# A nanobody against a Bacteroidota 5'(3')-deoxyribonucleotidase

A glutamate on one helix of the target, a 5'(3')-deoxyribonucleotidase from Bacteroidota, takes hydrogen bonds from both the framework and CDR3 of the starting nanobody. Beside it lie a tyrosine and a phenylalanine, with a loop completing the site.

Target sequence: MKRLIVDMDDVLTDATGKLIDLYEKEFGVRITRESMNHKEEREKFPDNHEAVYRFVFQKGFFKTMAVNEHSQEVMKELNKKYEVFVVSSAMEFPNSLSEKLEWLNEHFPFLHWKQFVFCGKKSVVHGDYMIDDLPHNLETFNGEKLLYSAPHNLQYNQFKRVNGWKEVESFLLK

Starting nanobody: QVQLQESGGGLVQAGGSLRLSCAASGNTSELQGMGWYRQAPGKEREFVAAILGGGNTLYADSVKGRFTISRDNAKNTVYLQMNSLKPEDTAVYYCASMNHEYWGQGTQVTVSS

Structure prediction before any mutation:
Amino acid sequence: MKRLIVDMDDVLTDATGKLIDLYEKEFGVRITRESMNHKEEREKFPDNHEAVYRFVFQKGFFKTMAVNEHSQEVMKELNKKYEVFVVSSAMEFPNSLSEKLEWLNEHFPFLHWKQFVFCGKKSVVHGDYMIDDLPHNLETFNGEKLLYSAPHNLQYNQFKRVNGWKEVESFLLK
Amino acid sequence: QVQLQESGGGLVQAGGSLRLSCAASGNTSELQGMGWYRQAPGKEREFVAAILGGGNTLYADSVKGRFTISRDNAKNTVYLQMNSLKPEDTAVYYCASMNHEYWGQGTQVTVSS
Repeated sequence: MKRLIVDMDDVLTDATGKLIDLYEKEFGVRITRESMNHKEEREKFPDNHEAVYRFVFQKGFFKTMAVNEHSQEVMKELNKKYEVFVVSSAMEFPNSLSEKLEWLNEHFPFLHWKQFVFCGKKSVVHGDYMIDDLPHNLETFNGEKLLYSAPHNLQYNQFKRVNGWKEVESFLLK
Repeated sequence: QVQLQESGGGLVQAGGSLRLSCAASGNTSELQGMGWYRQAPGKEREFVAAILGGGNTLYADSVKGRFTISRDNAKNTVYLQMNSLKPEDTAVYYCASMNHEYWGQGTQVTVSS
């Protein structure tokens, strides 16, 4: 059975959407996803970068993120065909370990805790396929690489791109 | 609980330098990002600089190129090196956790013209 590595933030979760909502609540401005196109991750917001980082440090940030459309149904089928692991860089923020575990248990109850890998450095993880929104995680992976579309990665053309969970389904479940 | 204590403030001539320290004690395992903030008389507290858990730094535009934030994890201490000081840098400087849950009591910095 082939091993499938799935990133959490902005692949299973809508972390960017959570930041947009919090930014609007505090500053009265709704930053559009289109305004983030072709910008690097740290450049997605034009101003108030301290506040954007503060949002991620606040309790409840990770456990209240929205689930990306179709991810639950597609992941359920992938879990029948592949050895699935959810891998997240979760060591940078004080609340991320406990809240990401709670979030996964709530939204992906068909996954077992042994399938979760919370780490600082993803390059230690091996598999046959990786789905990630961050090009640098794919660059160090030695299997087949799927770039999950997000505003901050639209300029990258060297990877097989998937524009949502329906395209993941088409490629991996046929 | 966590306690934060600033030190290193004082009076300095314009163009001079100061180094602030923020010593953390208590259950410091809850701290993964720290920042410096300042409040001048009659003004709201404003962001100065931050150092995040991964080592990345942020600076307010008004201090970029003049101030440097750094961290010594062995001492649980964050530093703010302030160079080329200006009278408008006069304020009480506070260190805080990035979620603003923990704050120091502040240290006065006065820059004379």

Every structure and every effect on binding described here is computed, not measured. Residues are numbered sequentially along each chain, without an antibody numbering scheme, and all substitutions are in the binder.

At the start, the binder's Tyr37 and His100 hydrogen-bond to that glutamate, Glu50, while its Phe47 rests against it. The binder's Leu52 and Leu58 lie on target Tyr53, and its Met98 spans target Glu50, Tyr53 and Phe57.

## CDR2 and CDR3 along the target helix

Is leucine 52 to threonine a gain, a loss or neutral for binding? A predicted loss. Leucine touches only target Tyr53, whereas threonine also reaches Phe57 and hydrogen-bonds to Glu92. Elsewhere, binder Leu58 picks up target His49 and Glu50, while binder Gln32 loses its packing against target Phe93. The added contacts may not repay putting a polar group beside aromatic rings. The starting sequence remains the working design.

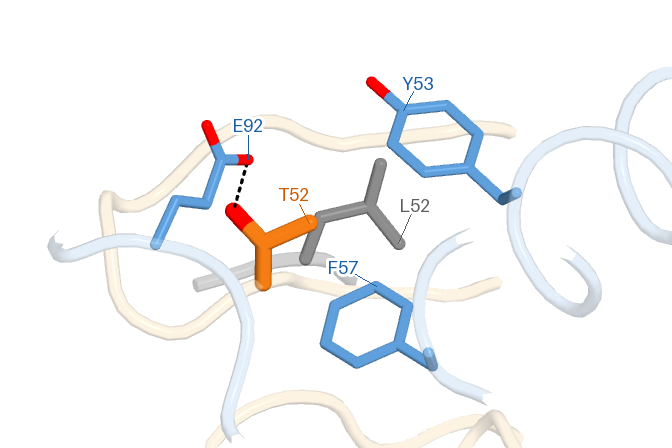
Leucine 52 to threonine, with the old side chain in gray, the new one in orange, and target Tyr53, Phe57 and Glu92 in blue. In every panel, a dashed line is a polar contact in that particular model; some don't hold up in repeat predictions, and the text doesn't count them.

With leucine 52 to phenylalanine and leucine 58 to phenylalanine, would the binder hold on more firmly? No, it is predicted to hold far less firmly. Both leucines rest on target Tyr53, and with rings in their place the binder has no reliable position on the target. Crowding is plausible, though this step cannot say at which site.

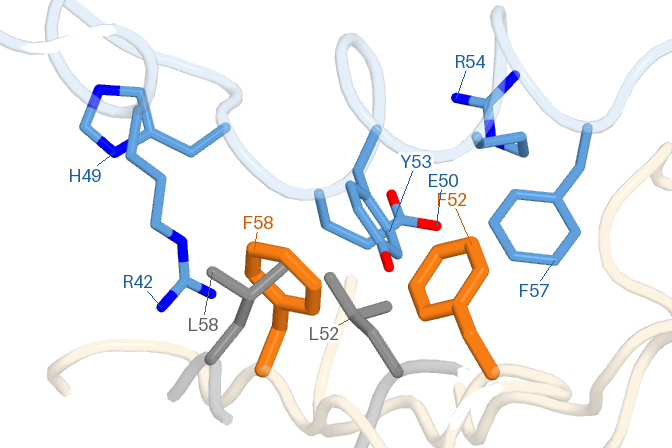
Leucines 52 and 58 to phenylalanine, near target His49, Glu50, Tyr53 and Phe57.

True or false: leucine 58 to valine with histidine 100 to serine favors binding? False; the pair is expected to disfavor it strongly. Leu58 lies against target Tyr53, while His100 bonds to target Glu50 and leans on Arg54. The variant cannot be placed with confidence. Shorter side chains may fall short of these partners, but their separate effects are unknown.

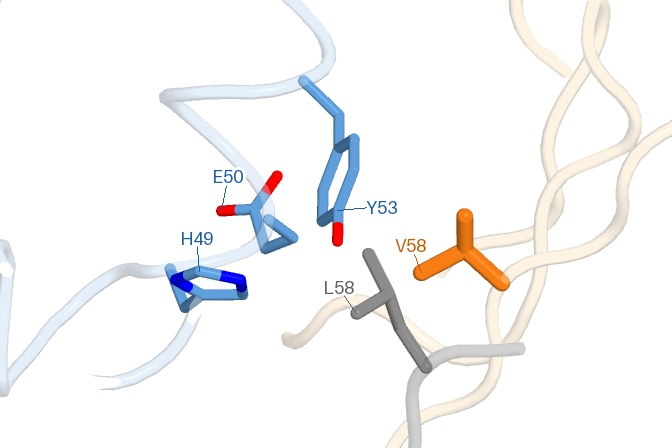
Leucine 58 to valine, beside target His49, Glu50 and Tyr53.

Would you expect leucine 52 to methionine with asparagine 99 to leucine to loosen the hold? Yes, the modelled hold loosens greatly. Beforehand, Leu52 meets target Tyr53, and Asn99 meets target Phe57 and Gln58. Afterward, no dependable arrangement emerges. Methionine's flexibility or the loss of a polar amide beside Gln58 could be responsible.

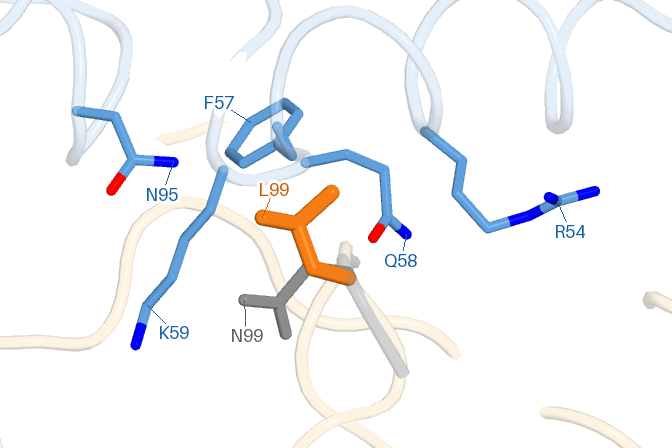
Asparagine 99 to leucine, overlaid on the earlier design's pose near target Arg54, Phe57 and Gln58.

Does leucine 58 to phenylalanine alone strengthen binding? No, predicted binding becomes much weaker. Leucine's contact with target Tyr53 gives way to an uncertain complex, suggesting that a rigid ring fits poorly against this part of the helix. This substitution is enough to produce a loss like that of the double phenylalanine step, so the effect of phenylalanine at 52 stays unresolved.

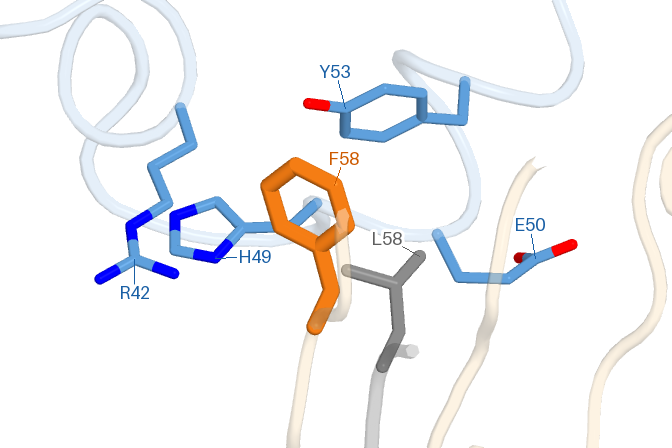
Leucine 58 to phenylalanine, among target Arg42, His49, Glu50 and Tyr53.

## The CDRs between the helix and the neighboring loops

Is glutamine 32 to leucine with leucine 52 to proline worth making? Probably not; binding is predicted to fall sharply. Gln32 lies across target Glu92, Phe93 and Pro94 and hydrogen-bonds to the Phe93 backbone, while Leu52 touches target Tyr53. The variant finds no convincing placement. Leucine cannot make that side-chain bond, and proline may distort CDR2, but the step does not separate the two.

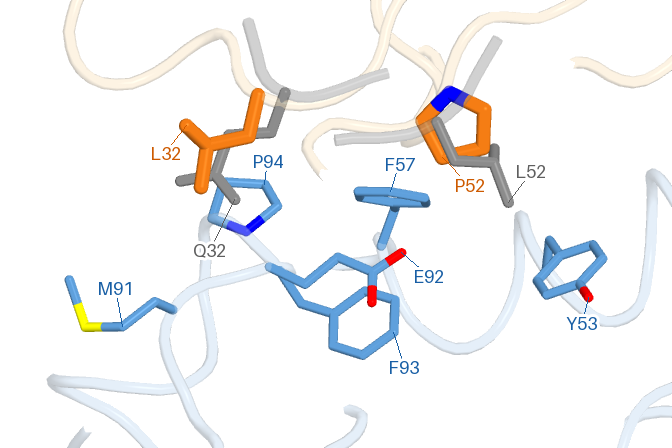
Glutamine 32 to leucine and leucine 52 to proline, with target Tyr53, Phe57, Glu92, Phe93 and Pro94.

Gain, loss or neutral: asparagine 99 to aspartate with histidine 100 to glycine? A large computed loss. The original pair covers target Glu50, Arg54, Phe57 and Gln58, whereas the variant's contacts are too uncertain to read. Glycine removes a hydrogen-bond partner of Glu50, and aspartate brings a charge next to Phe57. Either could be costly.

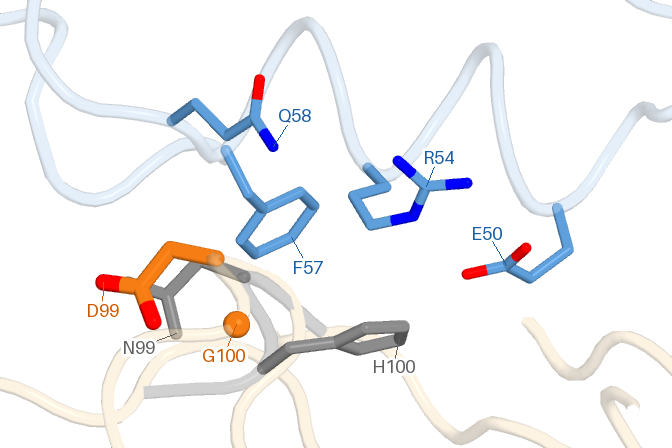
Asparagine 99 to aspartate and histidine 100 to glycine, facing target Glu50, Arg54, Phe57 and Gln58.

Would glycine 33 to isoleucine give a firmer grip? No, a far weaker one is predicted. Gly33 only grazes target Phe57, and with isoleucine the binder has no settled position. The site may lack room for a branched side chain, or CDR1 may need a backbone shape that glycine allows.

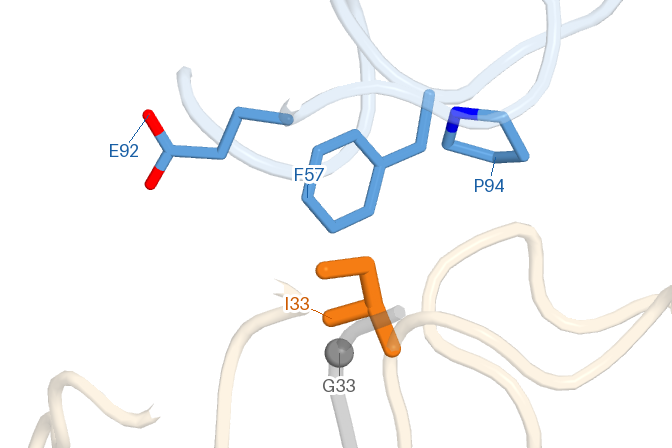
Glycine 33 to isoleucine, near target Phe57, Glu92 and Pro94.

Is it true that glutamate 101 to glycine favors binding? No, it is predicted to disfavor binding heavily. Glu101 merely brushes target Lys59, yet the glycine variant yields no trustworthy complex. So faint a contact hardly explains the result; glycine may make CDR3 too flexible.

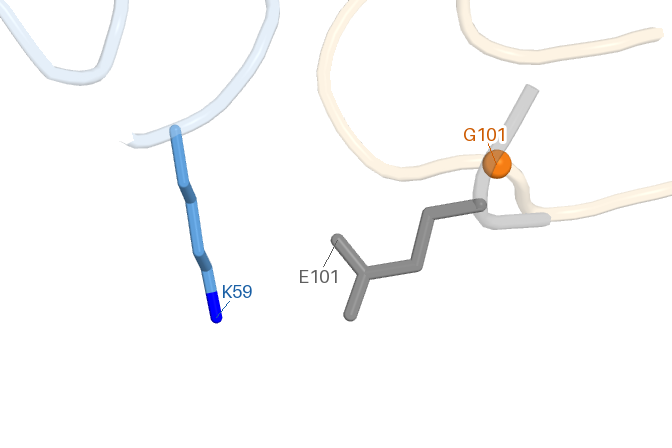
Glutamate 101 to glycine, overlaid on the earlier design's pose beside target Lys59.

Should glutamine 32 to leucine with leucine 52 to isoleucine loosen the hold? No, the predicted hold tightens. Leu32 gives up the backbone hydrogen bond but still covers target Glu92, Phe93 and Pro94. Ile52 keeps target Tyr53 and adds Phe57, while binder Leu58 gains target His49 and Glu50. Nonpolar packing seems to suit this aromatic surface, although neither substitution can take the credit alone. Since Leu32 is tolerated here, proline becomes the likelier cause of the earlier loss with Leu32. Both substitutions enter the working design.

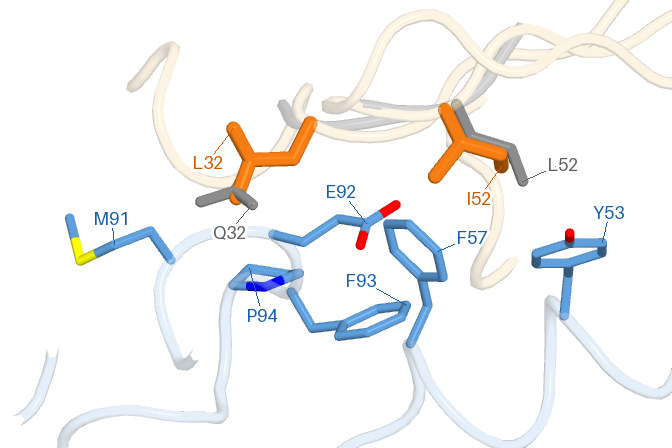
Glutamine 32 to leucine and leucine 52 to isoleucine, with target Tyr53, Phe57, Glu92, Phe93 and Pro94.

## CDR2 and the rim of the interface

Does isoleucine 52 to proline with leucine 58 to isoleucine strengthen binding? No, computed binding is much weaker. In the working design these residues together cover target His49, Glu50, Tyr53 and Phe57, but the variant has no clear docking position. Proline at 52 again accompanies a large loss, though the changed branching at 58 may contribute.

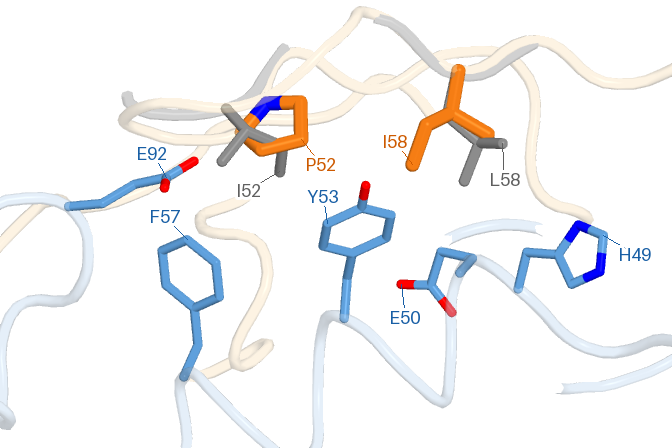
Isoleucine 52 to proline and leucine 58 to isoleucine, overlaid on the earlier design's pose near target His49, Glu50, Tyr53 and Phe57.

Is threonine 57 to aspartate worthwhile? Probably not; a fall in binding is predicted. Neither residue keeps a consistent contact with the target, so contacts do not explain the loss. Thr57 stays.

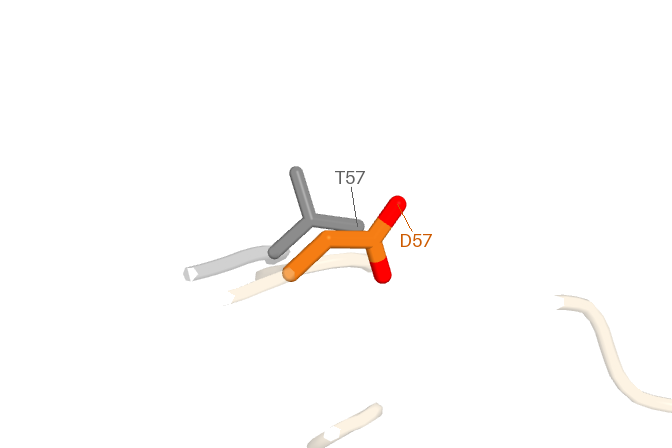
Threonine 57 to aspartate, with no target residue close enough to draw.

Does glutamate 101 to aspartate count as a gain, a loss or neutral? A predicted gain. The faint touch on target Lys59 disappears, while the backbone of binder Asn99 gains a hydrogen bond to target Gln58. The shorter acid may hold CDR3 in a useful shape, which would also fit the poor result with glycine. Asp101 joins Leu32 and Ile52 in the working design.

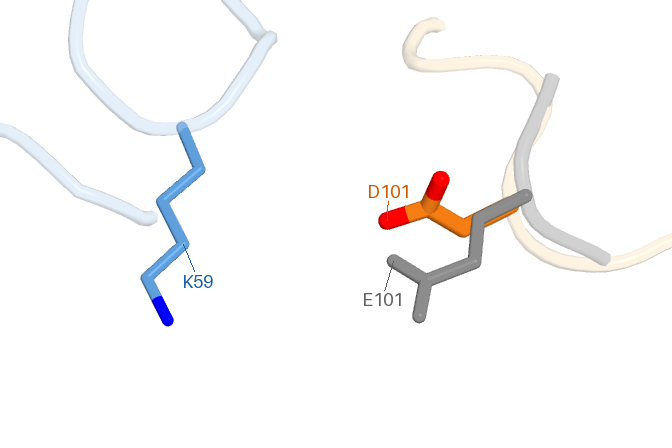
Glutamate 101 to aspartate, beside target Lys59.

## CDR1 and CDR2 beside target Glu92

Would leucine 32 to phenylalanine make the binder hold more firmly? No, the modelled hold is far less firm. The ring keeps target Glu92, Phe93 and Pro94 and adds Phe57, but binder Met98 loses its contact with target Glu50. Extra bulk at the loop may shift the binder's seat on the helix.

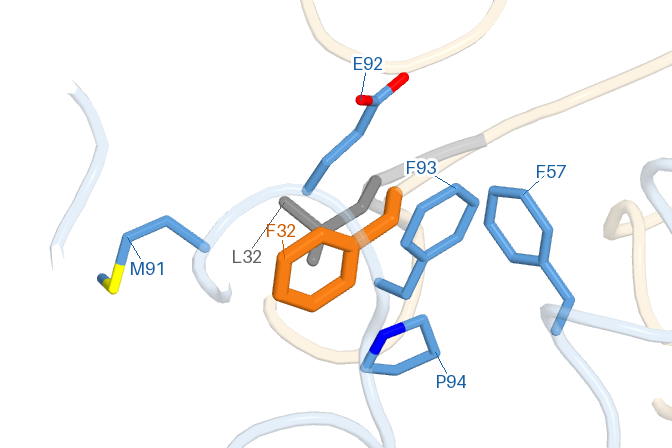
Leucine 32 to phenylalanine, among target Phe57, Met91, Glu92, Phe93 and Pro94.

True or false: isoleucine 52 to leucine with glycine 53 to tryptophan favors binding? False; a large drop is predicted. Leu52 retains target Tyr53 and Phe57, and binder Trp53, like the glycine, only skims target Glu92. Binder Met98 again loses target Glu50. Tryptophan may add bulk without useful packing, but the return to leucine could share the blame.

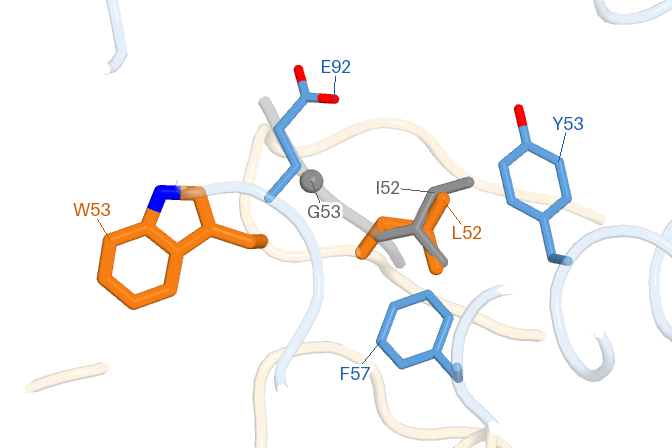
Isoleucine 52 to leucine and glycine 53 to tryptophan, near target Tyr53, Phe57 and Glu92.

## The whole interface

The best design carries glutamine 32 to leucine, leucine 52 to isoleucine and glutamate 101 to aspartate. It is predicted to bind far better than the start, with a confidently modelled interface.

Final nanobody: QVQLQESGGGLVQAGGSLRLSCAASGNTSELLGMGWYRQAPGKEREFVAAIIGGGNTLYADSVKGRFTISRDNAKNTVYLQMNSLKPEDTAVYYCASMNHDYWGQGTQVTVSS

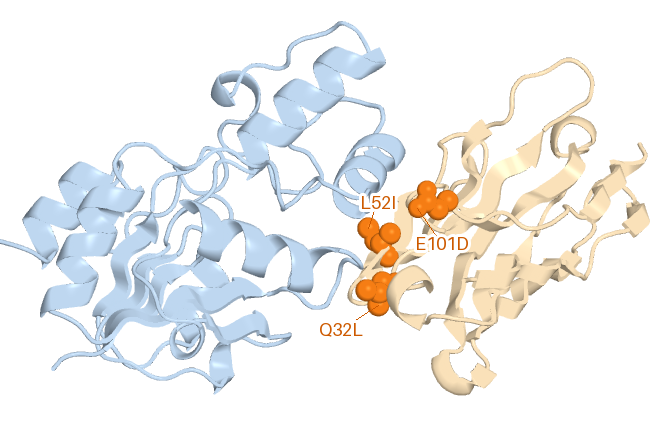
The final complex, with the target in pale blue, the binder in pale orange and the side chains that differ from the start as orange spheres.

The predictions favor a binder that surrounds target Glu50 with hydrogen bonds from Tyr37 and His100 and packing from Phe47 and Met98, though none of these is tested alone. They favor medium-sized aliphatic side chains on the neighboring surface: Ile52 on target Tyr53 and Phe57, Leu58 on target His49 and Tyr53, and Leu32 on the target loop from Glu92 to Pro94. At the rim, they favor aspartate at binder position 101, with Asn99 lying against target Phe57 and bonding through its backbone to Gln58.

In the binder, they disfavor phenylalanine at 32 or 58, isoleucine at 33, threonine at 52, aspartate at 57 and glycine at 101. Proline at 52, tryptophan at 53 and replacements of Asn99 or His100 also fare badly, but appear only in pairs. Added contacts do not by themselves improve predicted binding, particularly when packing around target Glu50 is lost.